Researcher: The target is a bacterial DUF7662 domain-containing protein: MSKYDPLRDHLAELGKETLTMTFSEVGRCVGGLPKSSEIHRAWWANEANPHGHVQARAWMDAGYAAEPDMARRRVTFRKVGR

The starting binder is a nanobody, numbered sequentially along its chain: QVQLQESGGGLEQPGGSLRLSCATSGVTFNVISIGWYRQAPGKQRELVATFLAGVLAAYADFVEGRFTISRDNAKNTVYLQMNGLRPEDTAVYYCHARLFIPGSGGTERYWGQGTQVTVSS

Predicted complex (target, then binder):
């Protein structure tokens, strides 16, 4: 159970190949984002390590990888087809 | 208390149109999402269209540009305009909202009673 569950659920239920959201939009659906998400590209890293990246677990459990655009302050979630 | 009341379902021919309405009450700025799901007989309920974060419209791929979600905040009503209807759109359509629970880290999902859409020749 994570504050990022609404993001996981939205991605899983929508099922699109890609979905682009601004950082503000992501924050609104999960109750806020930490400042590190807006400063550090690494916050969006697609690592399965649950101790370091609980946010990544949300989109990766839904079957997606995050592709942040730090300059435009938005992220594209892309379905991982493996 | 959150209440969602759907209307506008009915019988239509392929290629036809329907407009669903969801009258809402108790939905505030703590809304995560509000929109439409559907459930056909023998299938799981699936997302059709939603406003995420209060503003971002998102659509399932099967919509293929045929449906449009909209809202009238003065009337507290969310709409689903359905054009180009196909037999596979036959389902019960549910209004749905997800909200943050005040003072909690949790969320709650609310469902209307559903409105039947039937598309057949």
């Amino acid at each position: 159970m994570s504050k990022y569950d609404p993001l996981r659920d939205h991605l899983a239920e929508l099922g699109k190949e890609t979905l682009t959201m601004t950082f503000s939009e992501v924050g609104r659906c999960v109750g806020g984002l930490p400042k590190s998400s807006e400063i550090h590209r690494a916050w969006w890293a697609n690592e399965a390590n649950p101790h370091g990246h609980v946010q990544a677990r949300a989109w990766m459990d839904a079957g997606y990888a995050a592709e942040p655009d730090m300059a435009r302050r938005r992220v594209t979630f892309r379905k991982v087809g493996r | 208390q959150v209440q969602l009341q759907e209307s506008g379902g009915g019988l239509e021919q392929p290629g036809g149109s329907l407009r669903l309405s969801c009258a809402t009450s108790g939905v505030t700025f703590n809304v995560i999402s509000i929109g439409w799901y559907r459930q056909a007989p023998g299938k799981q309920r699936e997302l059709v269209a939603t406003f995420l974060a209060g503003v971002l419209a998102a659509y399932a791929d099967f919509v293929e540009g045929r449906f449009t979600i909209s809202r009238d905040n003065a009337k507290n009503t969310v709409y689903l305009q359905m054009n180009g209807l196909r037999p596979e759109d036959t389902a019960v359509y549910y209004c749905h909202a997800r909200l943050f629970i005040p003072g909690s880290g949790g969320t709650e999902r609310y469902w209307g009673q559903g409105t039947q859409v039937t598309v057949s020749s």

Where do they meet?

Modeller: On a largely helical target surface, where Pro6, Leu14, Met21, Cys29 and Val30 offer nonpolar packing among acidic Asp9, Glu13 and Glu25 and basic Lys16 and Arg28. The nanobody uses all three CDR loops and some framework. Every structure and outcome here is a prediction, with no measurement behind it.

Researcher: Is mutating the binder's isoleucine 32 to aspartate and alanine 58 to leucine predicted to improve on the start?

Modeller: No, it's a large step backward. Ile32 in CDR1 rests on target Pro6 and Cys29, and Ala58 in CDR2 on target Leu14. The variant has no reliable placement. Burying a charge may be costly, but the two mutations can't be separated.

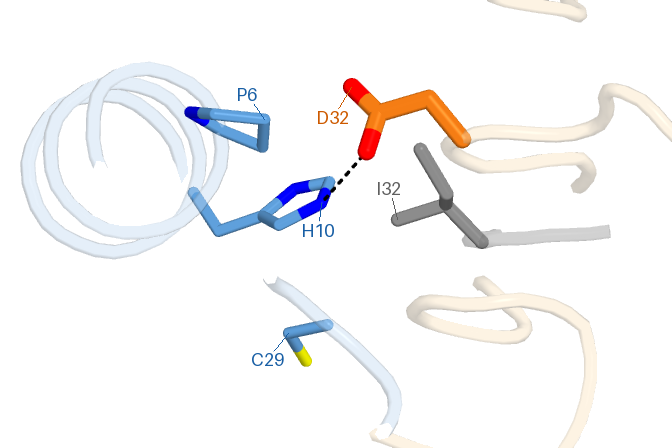
Isoleucine 32 to aspartate, with the old side chain gray, the new one orange, and target Pro6, His10 and Cys29 blue. The close-ups each come from a single predicted structure, whose polar contacts are dashed; the text counts only contacts that most of the models share.

Researcher: Do alanine 53 to isoleucine and arginine 98 to glutamine improve predicted binding, or are they a liability?

Modeller: A serious liability. Ala53 in CDR2 lies against target Arg28, while Arg98 in CDR3 meets target Pro6 and forms a salt bridge with Asp9. No convincing complex emerges, perhaps through crowding, lost charge or both.

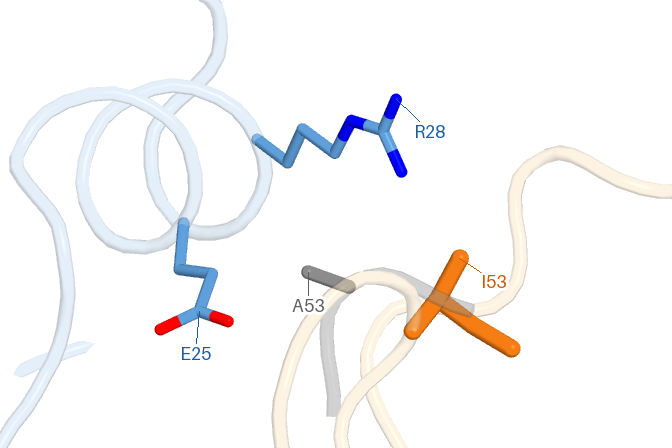
Alanine 53 to isoleucine, beside target Glu25 and Arg28.

Researcher: Your verdict on arginine 109 to lysine: help, hindrance or neither?

Modeller: A predicted hindrance. Arg109 in CDR3 pairs with target Glu13, whereas lysine finds no lasting partner. Both are positive, so arginine's reach and broader hydrogen-bonding group probably matter.

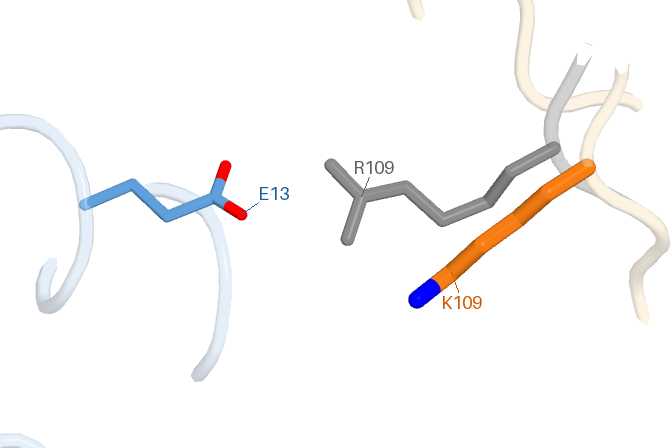
Arginine 109 to lysine, beside target Glu13.

Researcher: Is valine 55 to leucine a predicted improvement?

Modeller: Yes, and this variant becomes the current lead. Valine at this CDR2 position only grazes target Arg28. Leucine settles against it, presumably because it reaches one carbon farther.

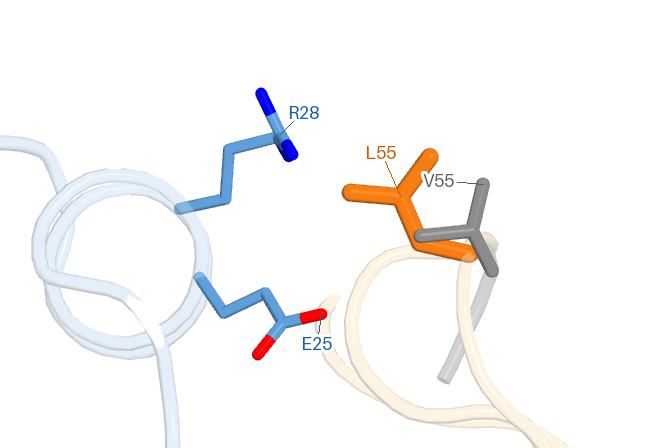
Valine 55 to leucine, near target Glu25 and Arg28.

Researcher: Are alanine 58 to serine and glycine 106 to lysine a gain or a liability?

Modeller: A predicted liability. Serine keeps alanine's contact with target Leu14, and position 106 in CDR3 has no stable contact either way. A hydroxyl may suit that greasy neighbour poorly, but the contacts don't reveal the cause.

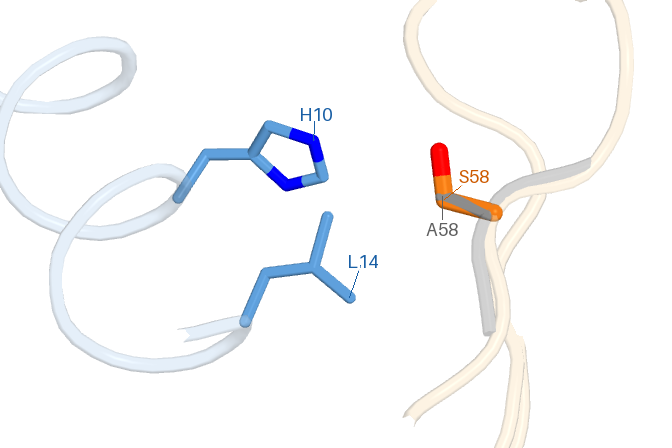
Alanine 58 to serine, near target His10 and Leu14.

Researcher: Do leucine 56 to aspartate and arginine 109 to lysine help or hinder?

Modeller: They hinder predicted binding greatly. Leu56 in CDR2 brushes target Glu25, and aspartate loses that contact, plausibly through repulsion. Lysine 109 bridges to target Asp9 in place of Glu13. That mutation already hurts alone, so aspartate can't take all the blame.

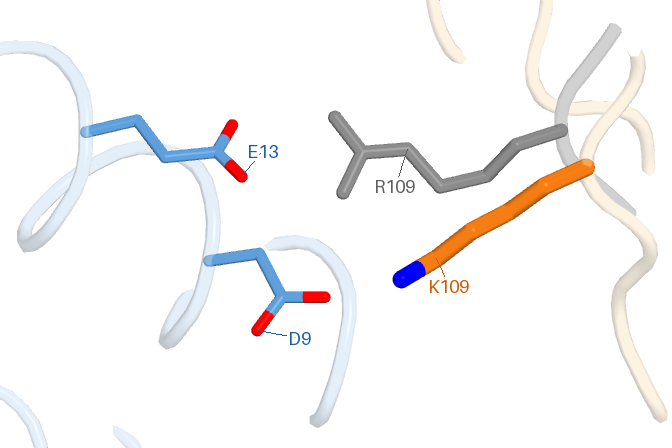
Arginine 109 to lysine, with target Asp9 and Glu13.

Researcher: Is phenylalanine 100 to tyrosine expected to beat the current lead?

Modeller: No, it falls far behind. Phe100 in CDR3 lies on target Val30 and Gly31, and with tyrosine the binder can't be placed confidently. The added hydroxyl may lack room or a hydrogen-bond partner.

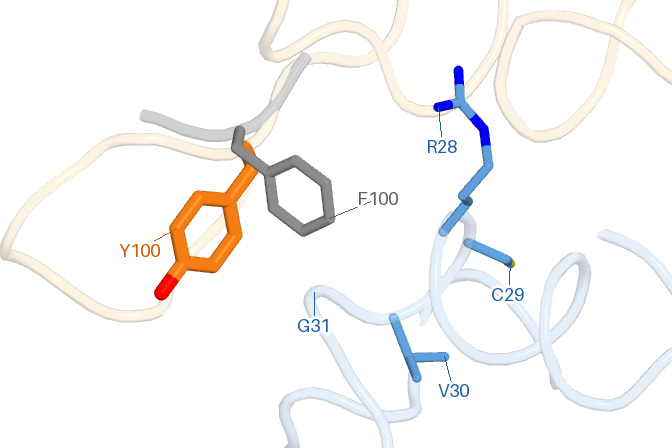
Phenylalanine 100 to tyrosine, with target Arg28, Cys29, Val30 and Gly31.

Researcher: Do alanine 53 to serine and tyrosine 59 to leucine strengthen or weaken modelled binding?

Modeller: They weaken it sharply. In the current lead, Ala53 touches target Arg28, and the backbone of Tyr59 in CDR2 hydrogen-bonds to target Lys16. The variant's arrangement is too uncertain to show which mutation is responsible.

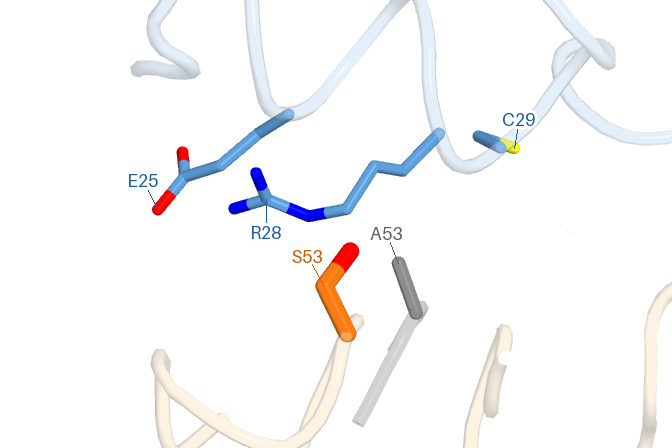
Alanine 53 to serine, near target Glu25, Arg28 and Cys29.

Researcher: And your verdict on tyrosine 59 to valine?

Modeller: A hindrance, as computed. The backbone bond to target Lys16 survives, and binder Phe100 even gains contact with target Cys29. These contacts leave the decline unexplained, though tyrosine's ring might support the binder's local shape.

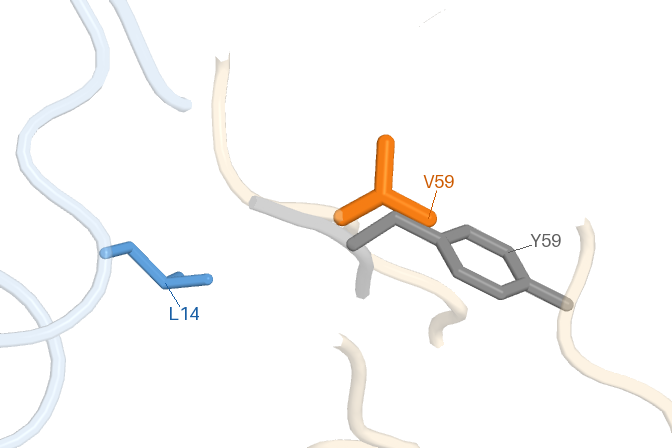
Tyrosine 59 to valine, near target Leu14.

Researcher: Is alanine 53 to glycine predicted to be an improvement?

Modeller: No, roughly equal, so alanine stays. Glycine trades packing against target Arg28 for a backbone hydrogen bond to it. Binder Leu56 picks up target Met21, and binder Phe100 gains target Cys29 as binder Leu52 loses it. The changes may cancel.

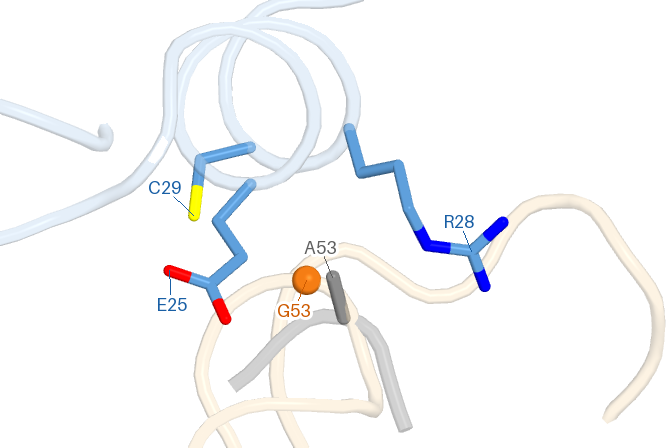
Alanine 53 to glycine, with target Glu25, Arg28 and Cys29.

Researcher: Does leucine 52 to tyrosine improve predicted binding, or is it a liability?

Modeller: It's a major liability. Leu52 in CDR2 sits against target His10 and Cys29. Tyrosine keeps His10 but swaps Cys29 for Met21, while binder Arg109 gains a salt bridge to target Asp9. The larger, more polar ring probably disturbs a close fit.

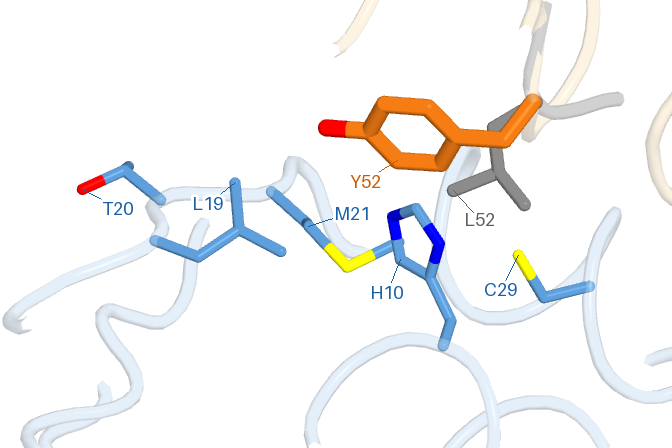
Leucine 52 to tyrosine, among target His10, Met21 and Cys29.

Researcher: Arginine 98 to proline with glycine 106 to serine: help, hindrance or neither?

Modeller: A severe hindrance in the prediction, with no dependable bound structure. Proline removes the side chain that engages target Pro6 and Asp9, and may distort CDR3. Binder Gly106 has no steady contact to lose, but replacing it could also alter the loop.

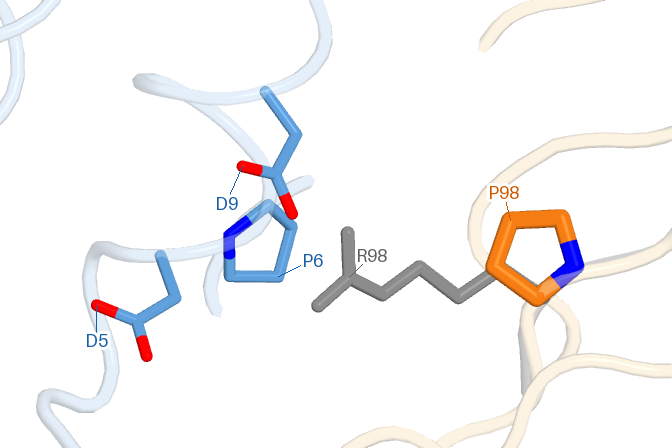
Arginine 98 to proline, overlaid on the earlier design's pose, with target Asp5, Pro6 and Asp9.

Researcher: Are tyrosine 59 to asparagine and phenylalanine 100 to isoleucine an expected improvement?

Modeller: No, a big step backward. Position 59 keeps its backbone bond to target Lys16, but isoleucine merely skims target Arg28 and Gly31, where phenylalanine covers Val30 and Gly31. Binder Ala53 and Asp61 gain packing against target Glu25 and Lys16, respectively. Losing the ring at 100 is a plausible cost, though either mutation could contribute.

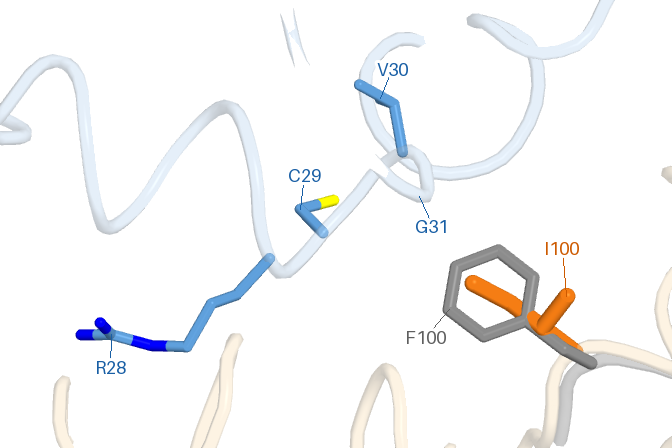
Phenylalanine 100 to isoleucine, with target Arg28, Cys29, Val30 and Gly31.

Researcher: Do leucine 55 to isoleucine and leucine 56 to arginine improve modelled binding, or impair it?

Modeller: They improve it, and both join the current lead. Position 55 still rests on target Arg28. Where Leu56 hardly reaches target Glu25, arginine lies against it, forms a salt bridge with it and hydrogen-bonds to the backbone of target Thr20. That suggests arginine drives the gain, although no variant isolates it.

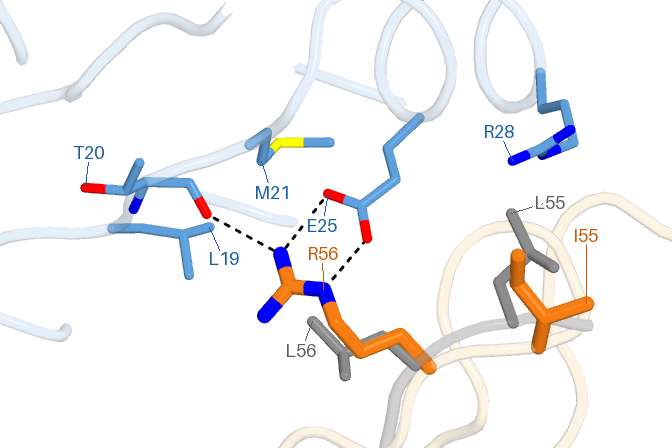
Leucine 56 to arginine and leucine 55 to isoleucine, with target Thr20, Glu25 and Arg28.

Researcher: What's your verdict on alanine 58 to valine with arginine 98 to tyrosine?

Modeller: A predicted help, and both are kept. Valine brings more nonpolar surface to the existing contact with target Leu14. Tyrosine exchanges the salt bridge to target Asp9 for a hydrogen bond, and spreads across Pro6, Asp9 and His10. Binder Ser33 now touches and hydrogen-bonds to target His10, and binder Ala53 reaches target Glu25. Broader packing may outweigh the lost charge, but the credit belongs to the pair.

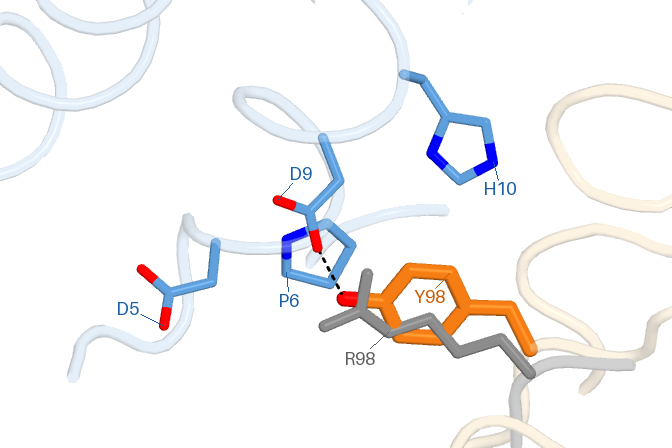
Arginine 98 to tyrosine, with target Asp5, Pro6, Asp9 and His10.

Researcher: Is arginine 56 to threonine with arginine 109 to glutamine predicted to improve on the current lead?

Modeller: No, it's far worse. Threonine hydrogen-bonds to target Glu25 but loses the salt bridge, the packing and the bond to Thr20. Glutamine gives up Arg109's bridges to target Asp9 and Glu13, and binder Leu47 loses contact with Glu13. Removing two positive charges facing acidic residues is the likely cost.

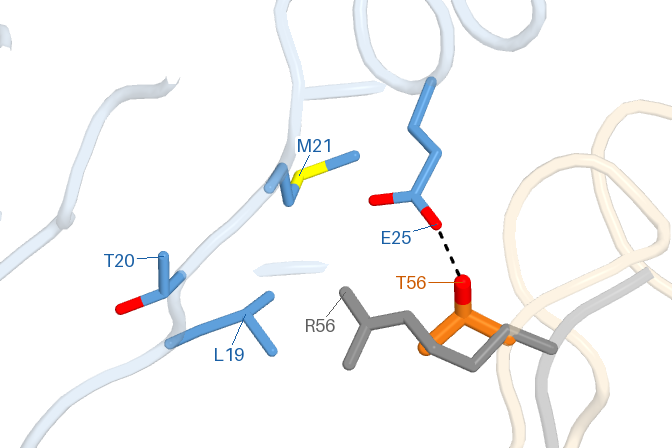
Arginine 56 to threonine, near target Thr20, Met21 and Glu25.

Researcher: Which design comes out best overall?

Modeller: The one that changes the starting valine 55 to isoleucine, leucine 56 to arginine, alanine 58 to valine and arginine 98 to tyrosine. It is predicted to be far better than the start, with a confidently modelled interface: QVQLQESGGGLEQPGGSLRLSCATSGVTFNVISIGWYRQAPGKQRELVATFLAGIRAVYADFVEGRFTISRDNAKNTVYLQMNGLRPEDTAVYYCHAYLFIPGSGGTERYWGQGTQVTVSS

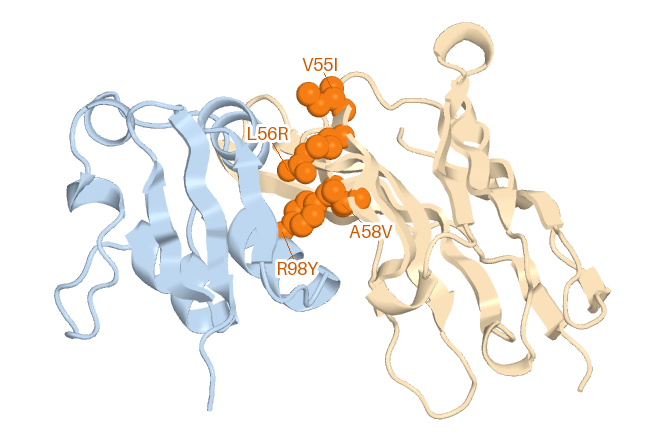
The final complex, with the target pale blue, the binder pale orange and side chains that differ from the start as orange spheres.

Researcher: So what does this target want from a binder?

Modeller: The predictions favor close nonpolar packing accompanied by long, positive side chains. Binder Ile32, Leu52 and Phe100 gather around target Cys29, while binder Leu47 and Val58 cover target Leu14. Arginine suits position 56, facing target Glu25, and position 109, facing target Asp9 and Glu13.

They also favor tyrosine at 98, leucine or isoleucine at 55, alanine or glycine at 53, and keeping Tyr59. Binder Ser33, Tyr37 and Asp61 add polar links to target His10, Glu13 and Lys16, respectively.

Single mutations argue against tyrosine at 52 or 100, valine at 59 and lysine at 109. The case against aspartate at 32 or 56 and proline at 98 is less certain, because it rests on paired mutations.